# Antibody replacements against the bacterial sulfur carrier protein ThiS

Target sequence: MKVRINGREEIIDEEMTILSLLNSKGINPSMVVVEYNYEIPDKEKWDSILINGGDNIEIIKFIGGG

Starting Fv, with heavy (HC) and light (LC) chains each numbered sequentially: VH: QVQLVQSGAEVKKPGASVKLSCKASGYQPRFYEFHWVRQAPGQSLEWLGWIFVFLDVTQYSQKFQDRVTITRDTSARTSYMELSSLRSGDTAVYFCARKGFDSPRSYDEYWGKGTLVTVSS VL: DIQMTQSPDSLAVSLGERATINCKSSQSLYDDFLEENYLAWYQQKPGQPPKVLIYWGSTRASGVPDRFSASGSGTDFTLTISSLQAADVAVYYCHQSFEVPLTFGQGTKVEIK

The predicted pose of the binder on its target:
């Protein structure tokens, strides 16, 4: 399915959650803020939010951590 | 116009504590961090720690972990840094810096003018 | 801790000439996700706070003249002032924000010859 991540269109697998997307990119979930469709969901919801085609996702990594 | 205004100079005795403030005015990005950095006379810059204001997440330099506390007051756009158990080696100018972003590729950075802390007996 | 080592410690350059400052980190500063180096360059004049010149290894900060440029990746980085001006007399620091504790180089003092 086609989604927008950090301003770029990408094709990702079906049935991905926010958490599984982060894991697929090798991103440490404790080091980022995720804005999902212009809202910031609590981290505890990241594995229950299924991504849909056309979604807008912004992943912002903290400065100061690797 | 963005400004970071830091609290005034402090003179302290060994063993005391100091709490410094840093208030940001002007444009405020969606996400921002306060960093605290000190500079002893004639020396390089030394990072103490930071706070990510949106989530109230802090990290400290291990050297200062047991003596430094960084907090924020979001409604006042202010960060505080408290350093305890002061010793003469803590004499320095203490800077705050705000690093901010509205998106992953945006970035701004502003520094306060610094606060001199003098520790002497 | 990531050690940041600058060379030279001081540098005297004639007005209008090129100044080159090197910085070496004890480990790579490259972030695979952002595809950027977590390396910044700062200018500090006496009695003033540091001012960021370059961030993410080579991106010039807003309002910084284009005579300032930077290059390098991983562990080896260079700041260049293509035509030194009187206003460029300062101490320059490299700085890593790849891992805690964030660290600075020892500084390079740039003077007019």
């Amino acid at each position: 399915m086609k989604v927008r991540i950090n301003g770029r269109e990408e094709i990702i697998d079906e049935e991905m959650t926010i958490l599984s997307l982060l894991n697929s990119k090798g991103i440490n979930p404790s080091m980022v803020v995720v804005e999902y469709n212009y809202e910031i969901p609590d981290k505890e919801k990241w594995d229950s939010i299924l991504i849909n085609g056309g979604d807008n996702i912004e992943i912002i990594k903290f400065i100061g951590g690797g | 116009q963005v400004q970071l205004v830091q609290s005034g100079a402090e003179v302290k005795k060994p063993g005391a504590s100091v709490k410094l403030s840093c208030k940001a005015s002007g444009y405020q990005p969606r996400f921002y961090e306060f960093h605290w950095v000190r500079q002893a006379p004639g020396q390089s810059l030394e990072w103490l720690g930071w706070i990510f204001v949106f989530l109230d997440v802090t990290q400290y330099s291990q050297k200062f972990q047991d003596r430094v506390t960084i907090t924020r007051d979001t409604s006042a756009r202010t960060s505080y840094m408290e350093l305890s158990s002061l010793r003469s080696g803590d004499t320095a100018v203490y800077f705050c810096a705000r690093k901010g972003f509205d998106s992953p590729r945006s970035y701004d950075e502003y520094w306060g003018k610094g606060t001199l802390v003098t520790v002497s007996s | 801790d990531i050690q940041m080592t600058q060379s030279p410690d001081s540098l005297a350059v004639s007005l209008g000439e090129r100044a080159t400052i090197n910085c070496k980190s004890s480990q790579s500063l490259y972030d695979d996700f952002l595809e950027e180096n977590y390396l910044a360059w700062y200018q500090q004049k006496p009695g003033q706070p540091p001012k960021v010149l370059i961030y993410w290894g080579s991106t010039r900060a807003s309002g910084v003249p284009d005579r300032f440029s930077a290059s390098g990746s991983g562990t080896d980085f260079t700041l260049t002032i293509s035509s030194l001006q009187a206003a460029d007399v300062a101490v320059y620091y490299c700085h890593q924000s790849f891992e805690v504790p964030l660290t600075f180089g020892q500084g390079t003092k740039v003077e007019i010859k």

All structures and effects described here were computed, and none has been confirmed by experiment.

## Round 1: HC D102E

HC Asp102, in CDR-H3, had no stable contact with ThiS. Lengthening it to glutamate was predicted to be neutral, and the parent sequence was kept. Glu102 made no lasting contact either.

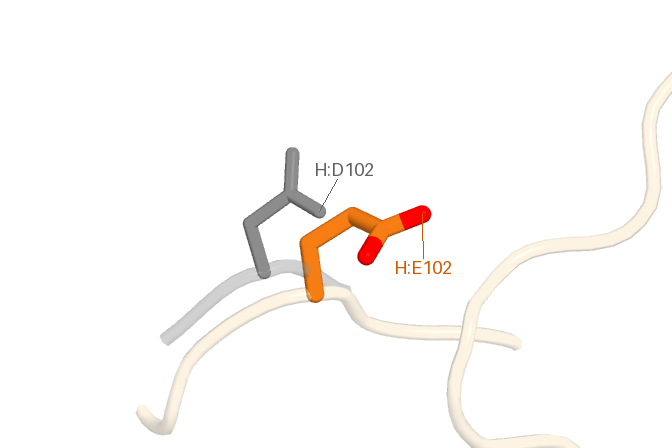
HC D102E, with the old side chain in gray and the new one in orange; target residues, otherwise blue, are too distant to appear. Only one of the repeated predictions is pictured each time, with dashes for its possible hydrogen bonds; some don't hold up in repeat predictions, and the text doesn't count them.

## Round 2: HC E33Y

HC Glu33, in CDR-H1, only grazed target Phe62. Tyrosine brought no predicted change and was not kept. It rested against Phe62 and hydrogen-bonded to the target backbone at Lys61 and Phe62, so added contacts did not guarantee a gain.

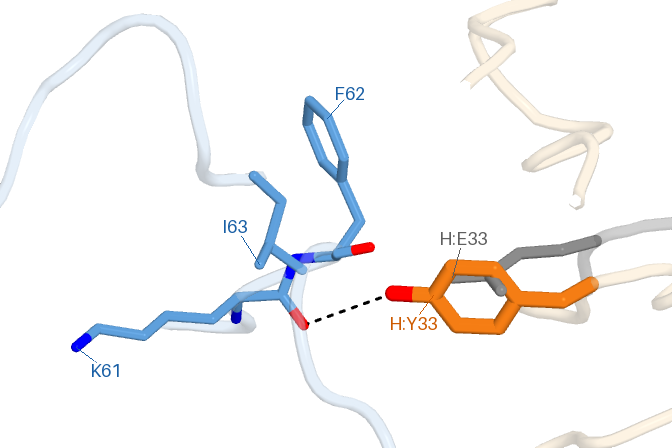
HC E33Y beside target Lys61, Phe62 and Ile63.

## Round 3: HC F54K

HC Phe54, in CDR-H2, lay against target Ile40. Lysine was predicted to be neutral, leaving the parent sequence unchanged. It still reached Ile40, probably because its long hydrocarbon stem could stand in for the ring.

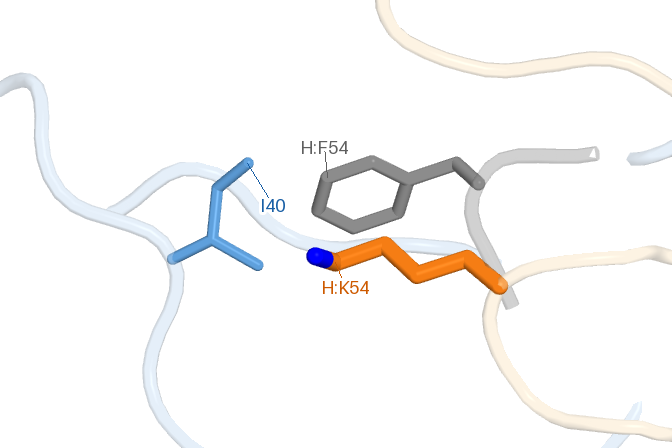
HC F54K near target Ile40.

## Round 4: LC S97H

LC Ser97, in CDR-L3, brushed the target's C-terminal tail at Ile63, Gly64 and Gly65. Histidine gave a predicted gain and entered the parent sequence.

His97 hydrogen-bonded to the Ile63 backbone, while its own backbone bonded to that of Gly65. HC Glu33 and Trp50 also engaged target Gly64. A glycine-rich tail offers mostly backbone, and securing it plausibly outweighed a new like-charge approach between HC Arg105 and target Arg8.

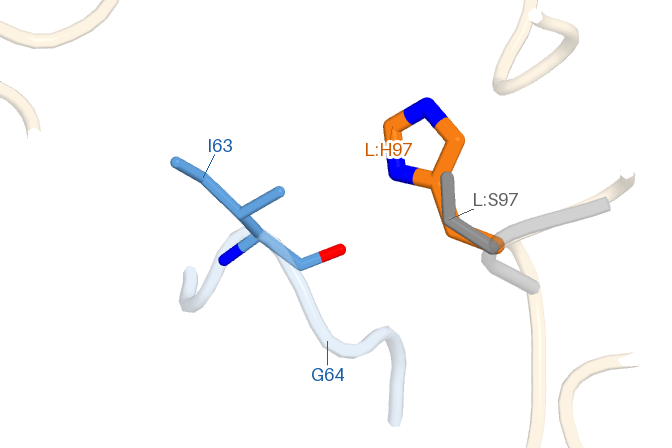
LC S97H with target Ile63 and Gly64.

## Round 5: HC F54E

The ring of HC Phe54 still leaned on target Ile40. Glutamate was predicted to be deleterious and was discarded. Glu54 had no steady partner. Shorter than lysine and ending in a carboxylate, it probably offered the isoleucine too little nonpolar surface.

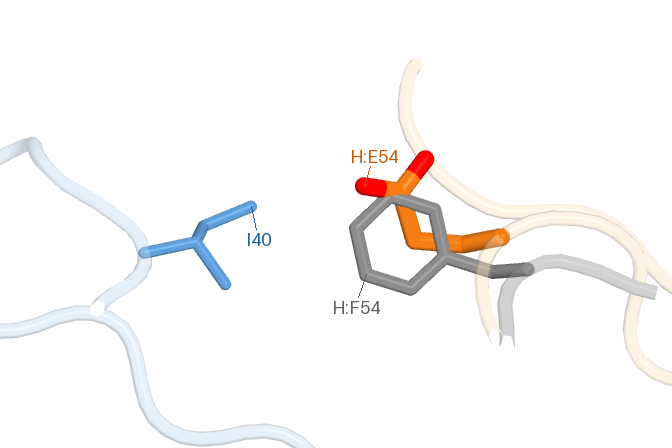
HC F54E and target Ile40.

## Round 6: HC E33I

By now, HC Glu33 touched target Ile63 and hydrogen-bonded to the backbone of Ile63 and Gly64. Isoleucine was predicted to be beneficial and was carried forward.

Ile33 settled against target Phe62, and the pose shifted. HC Phe31 gained Phe62, HC Phe54 gained target Val33, and HC Trp50 moved from Phe62 and Gly64 to Ile63. Tyrosine had also reached Phe62 without benefit, though in an earlier parent sequence, so the gain may reflect a compact nonpolar residue letting its neighbors fit better.

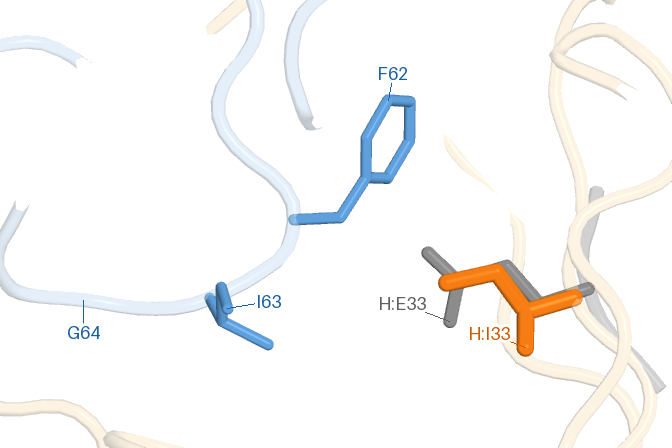
HC E33I among target Phe62, Ile63 and Gly64.

## Round 7: HC F101K

HC Phe101, in CDR-H3, sat against target Ile60 and Phe62. Lysine caused a large predicted loss and was rejected. It touched both residues, but LC Tyr38 lost its hydrogen bond to the target's Lys61 backbone, and LC Phe98 stopped pressing against Gly64. A positive charge was probably costly in this hydrophobic patch.

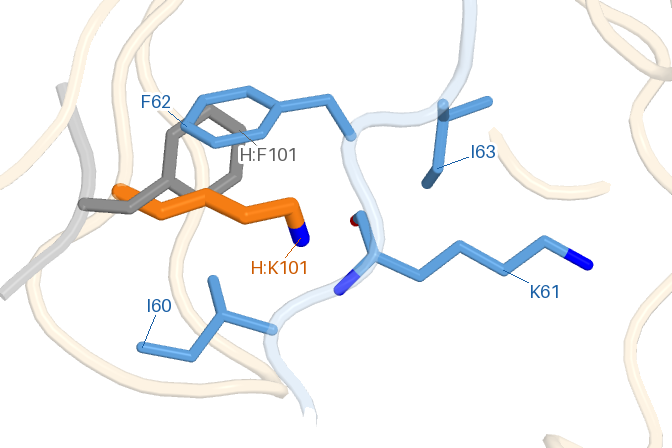
HC F101K with target Ile60, Lys61, Phe62 and Ile63.

## Round 8: LC F98Y

LC Phe98, in CDR-L3, covered target Gly64 and Gly65 and shared a backbone hydrogen bond with Gly64. The predicted effect of tyrosine was neutral, so phenylalanine stayed. Tyr98 kept these contacts and added a hydrogen bond to the Gly65 backbone. That was perhaps offset as HC Trp50 left target Met31 and HC Phe52 left target Val33.

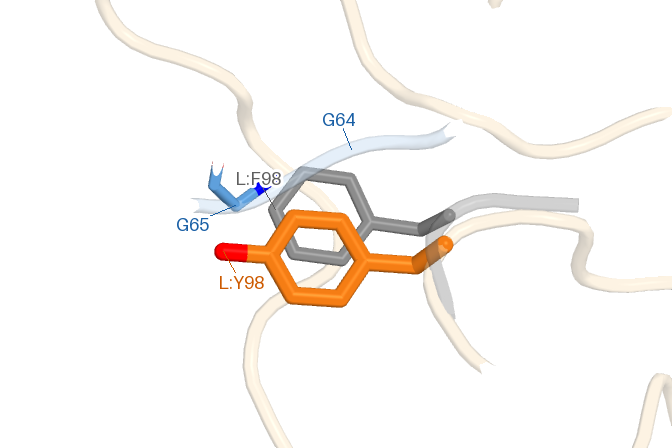
LC F98Y beside target Gly64 and Gly65.

## Round 9: HC F54V

HC Phe54 now spanned target Val33 and Ile40. A predicted loss followed its replacement by valine, which was dropped. Val54 held neither residue steadily. Together with lysine and glutamate, this suggested that the position needed nonpolar reach, and that hydrophobicity alone was insufficient.

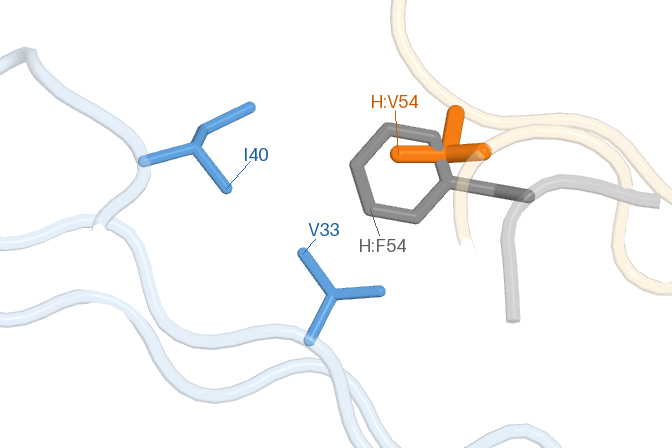
HC F54V near target Val33 and Ile40.

## Round 10: LC E35I

LC Glu35, in CDR-L1, formed a salt bridge with target Arg8. Isoleucine was predicted to be strongly deleterious, and the parent sequence stood. Ile35 only skimmed the arginine, which had presumably depended on the carboxylate to balance its charge.

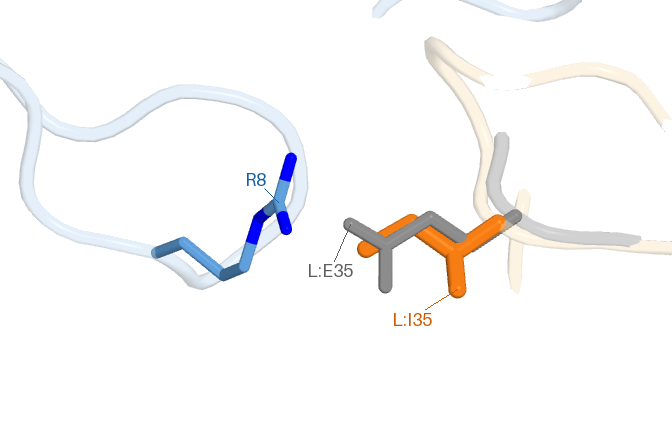
LC E35I and target Arg8.

## Round 11: HC R30M + V57I

HC Arg30, in CDR-H1, formed a salt bridge with target Glu35, while HC Val57, in CDR-H2, lightly touched target Ser30 and Met31. The pair produced a predicted loss, and neither replacement was kept.

HC Met30 made only glancing contact with target Glu35 and Ile40, as did HC Ile57 with Ser30. The broken salt bridge was a plausible cause, but neither replacement was tested alone.

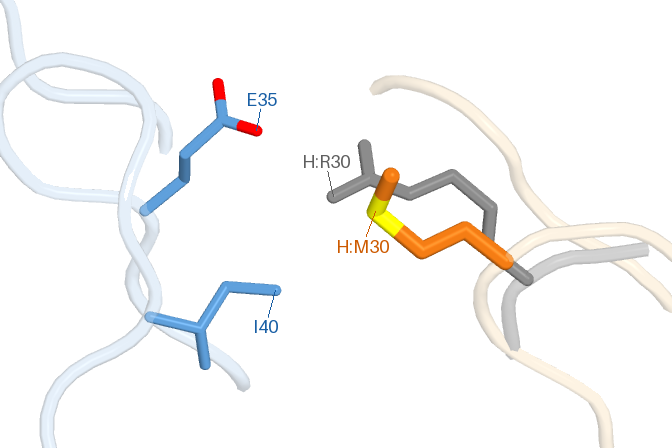
HC R30M with target Glu35 and Ile40.

## Round 12: LC F33Y

LC Phe33, in CDR-L1, nestled among target Ile5, Lys25, Ile27 and Ile59. Adding a hydroxyl was predicted to be highly deleterious, so phenylalanine remained.

Tyr33 retained Lys25 and Ile27 but lost Ile5 and Ile59. The pose shifted, with HC Trp50 leaving target Met31 and HC Phe54 and Leu55 leaving Val33. The largely nonpolar pocket probably could not accommodate a polar tip.

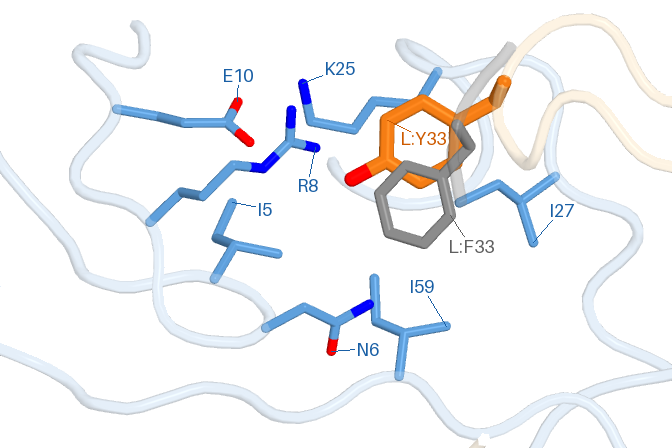
LC F33Y amid target residues including Ile5, Lys25, Ile27 and Ile59.

## Round 13: HC P104E

HC Pro104, in CDR-H3, fitted against target Asn6, Glu58, Ile59 and Ile60. Glutamate led to a large predicted loss and was set aside. The complex could not be modelled reliably, leaving its contacts unknown. Repulsion from Glu58 and a less rigid loop were both possible causes.

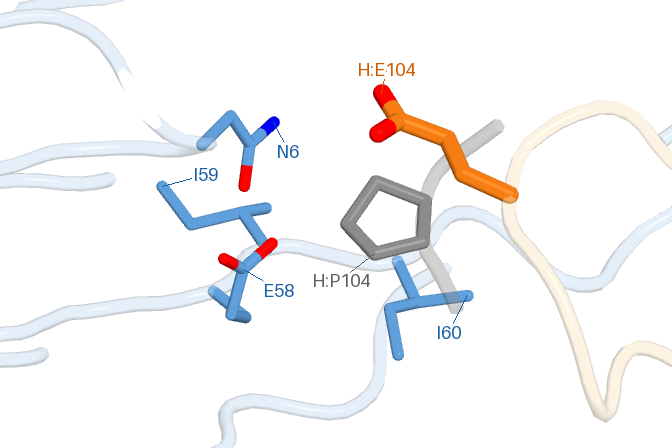
HC P104E with target Asn6, Glu58, Ile59 and Ile60.

## Round 14: LC F98L

The ring of LC Phe98 lay over target Gly64 and Gly65. With leucine, the predicted loss was large, and the parent sequence was retained.

Leu98 preserved the backbone bond to Gly64 but no longer covered the glycines, and HC Leu55, Phe101 and Pro104 also lost contacts. Since tyrosine had been tolerated, a flat aromatic face seemed to be what this stretch of backbone required.

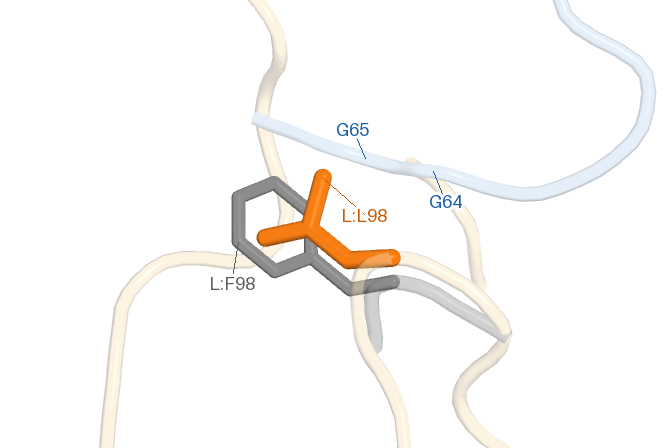
LC F98L beside target Gly64 and Gly65.

## Round 15: HC D102E + LC Y38W

HC Asp102 still lacked a stable partner. LC Tyr38, in CDR-L1, hydrogen-bonded to the target's Lys61 backbone and touched Ile63 and Gly64. Together the replacements were predicted to be beneficial, and both joined the parent sequence.

LC Trp38 gave up the hydrogen bond but stretched along target Lys61 through Gly64, while HC Glu102 just grazed Ile60. LC Phe98 gained a backbone bond to Gly65, and HC Phe101 lost Ile60. The broader ring was the likelier contributor, as D102E had been neutral in an earlier parent sequence, but Y38W was never tested alone.

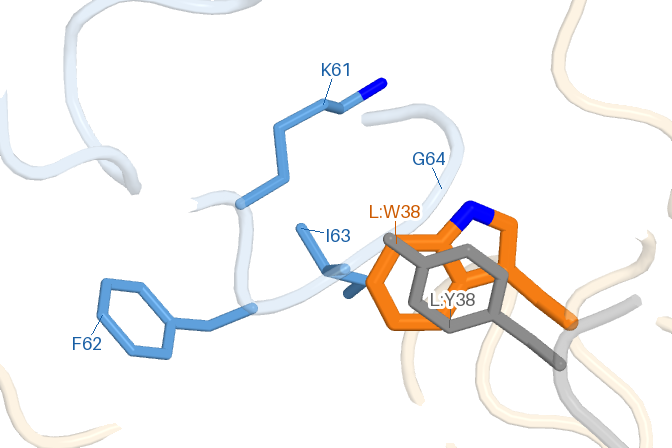
LC Y38W along target Lys61, Phe62, Ile63 and Gly64.

## The resulting design

The best design carried HC E33I + D102E and LC Y38W + S97H. It showed a large predicted gain over the start, with a confidently modelled interface.

Final sequence: VH: QVQLVQSGAEVKKPGASVKLSCKASGYQPRFYIFHWVRQAPGQSLEWLGWIFVFLDVTQYSQKFQDRVTITRDTSARTSYMELSSLRSGDTAVYFCARKGFESPRSYDEYWGKGTLVTVSS VL: DIQMTQSPDSLAVSLGERATINCKSSQSLYDDFLEENWLAWYQQKPGQPPKVLIYWGSTRASGVPDRFSASGSGTDFTLTISSLQAADVAVYYCHQHFEVPLTFGQGTKVEIK

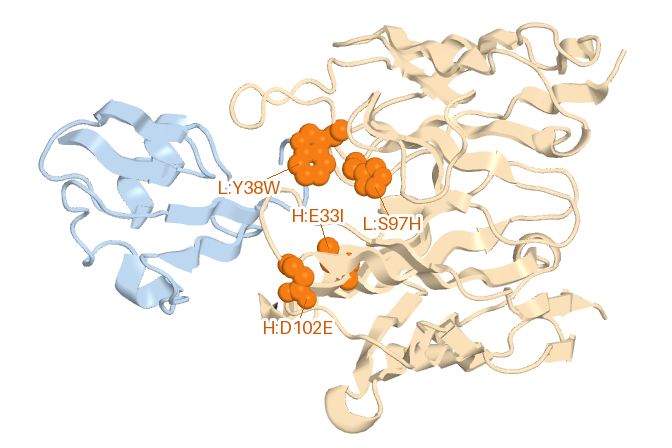
The final complex, with ThiS in pale blue, the antibody in pale orange and the side chains that differ from the start as orange spheres.

## What the predictions favored against ThiS

The predictions favored a nonpolar surface over target Met31, Val33, Ile40, Ile60, Phe62 and Ile63. HC Phe31, Trp50, Phe52 and Phe101 supplied rings, alongside a compact isoleucine at HC 33, a long side chain at HC 54 and proline at HC 104. LC Phe33 filled the pocket by target Ile5, Ile27 and Ile59.

Along the target's tail, they favored broad aromatic faces at LC 38 and 98, histidine at LC 97, and backbone hydrogen bonds to the glycines. Salt bridges joined LC Glu35 to target Arg8, HC Arg30 to target Glu35, and LC Asp31 to target Lys61, though only the first was tested in isolation.

They disfavored lysine at HC 101, glutamate at HC 104, valine or glutamate at HC 54, a hydroxyl at LC 33, loss of the charge at LC 35, and loss of the ring at LC 98.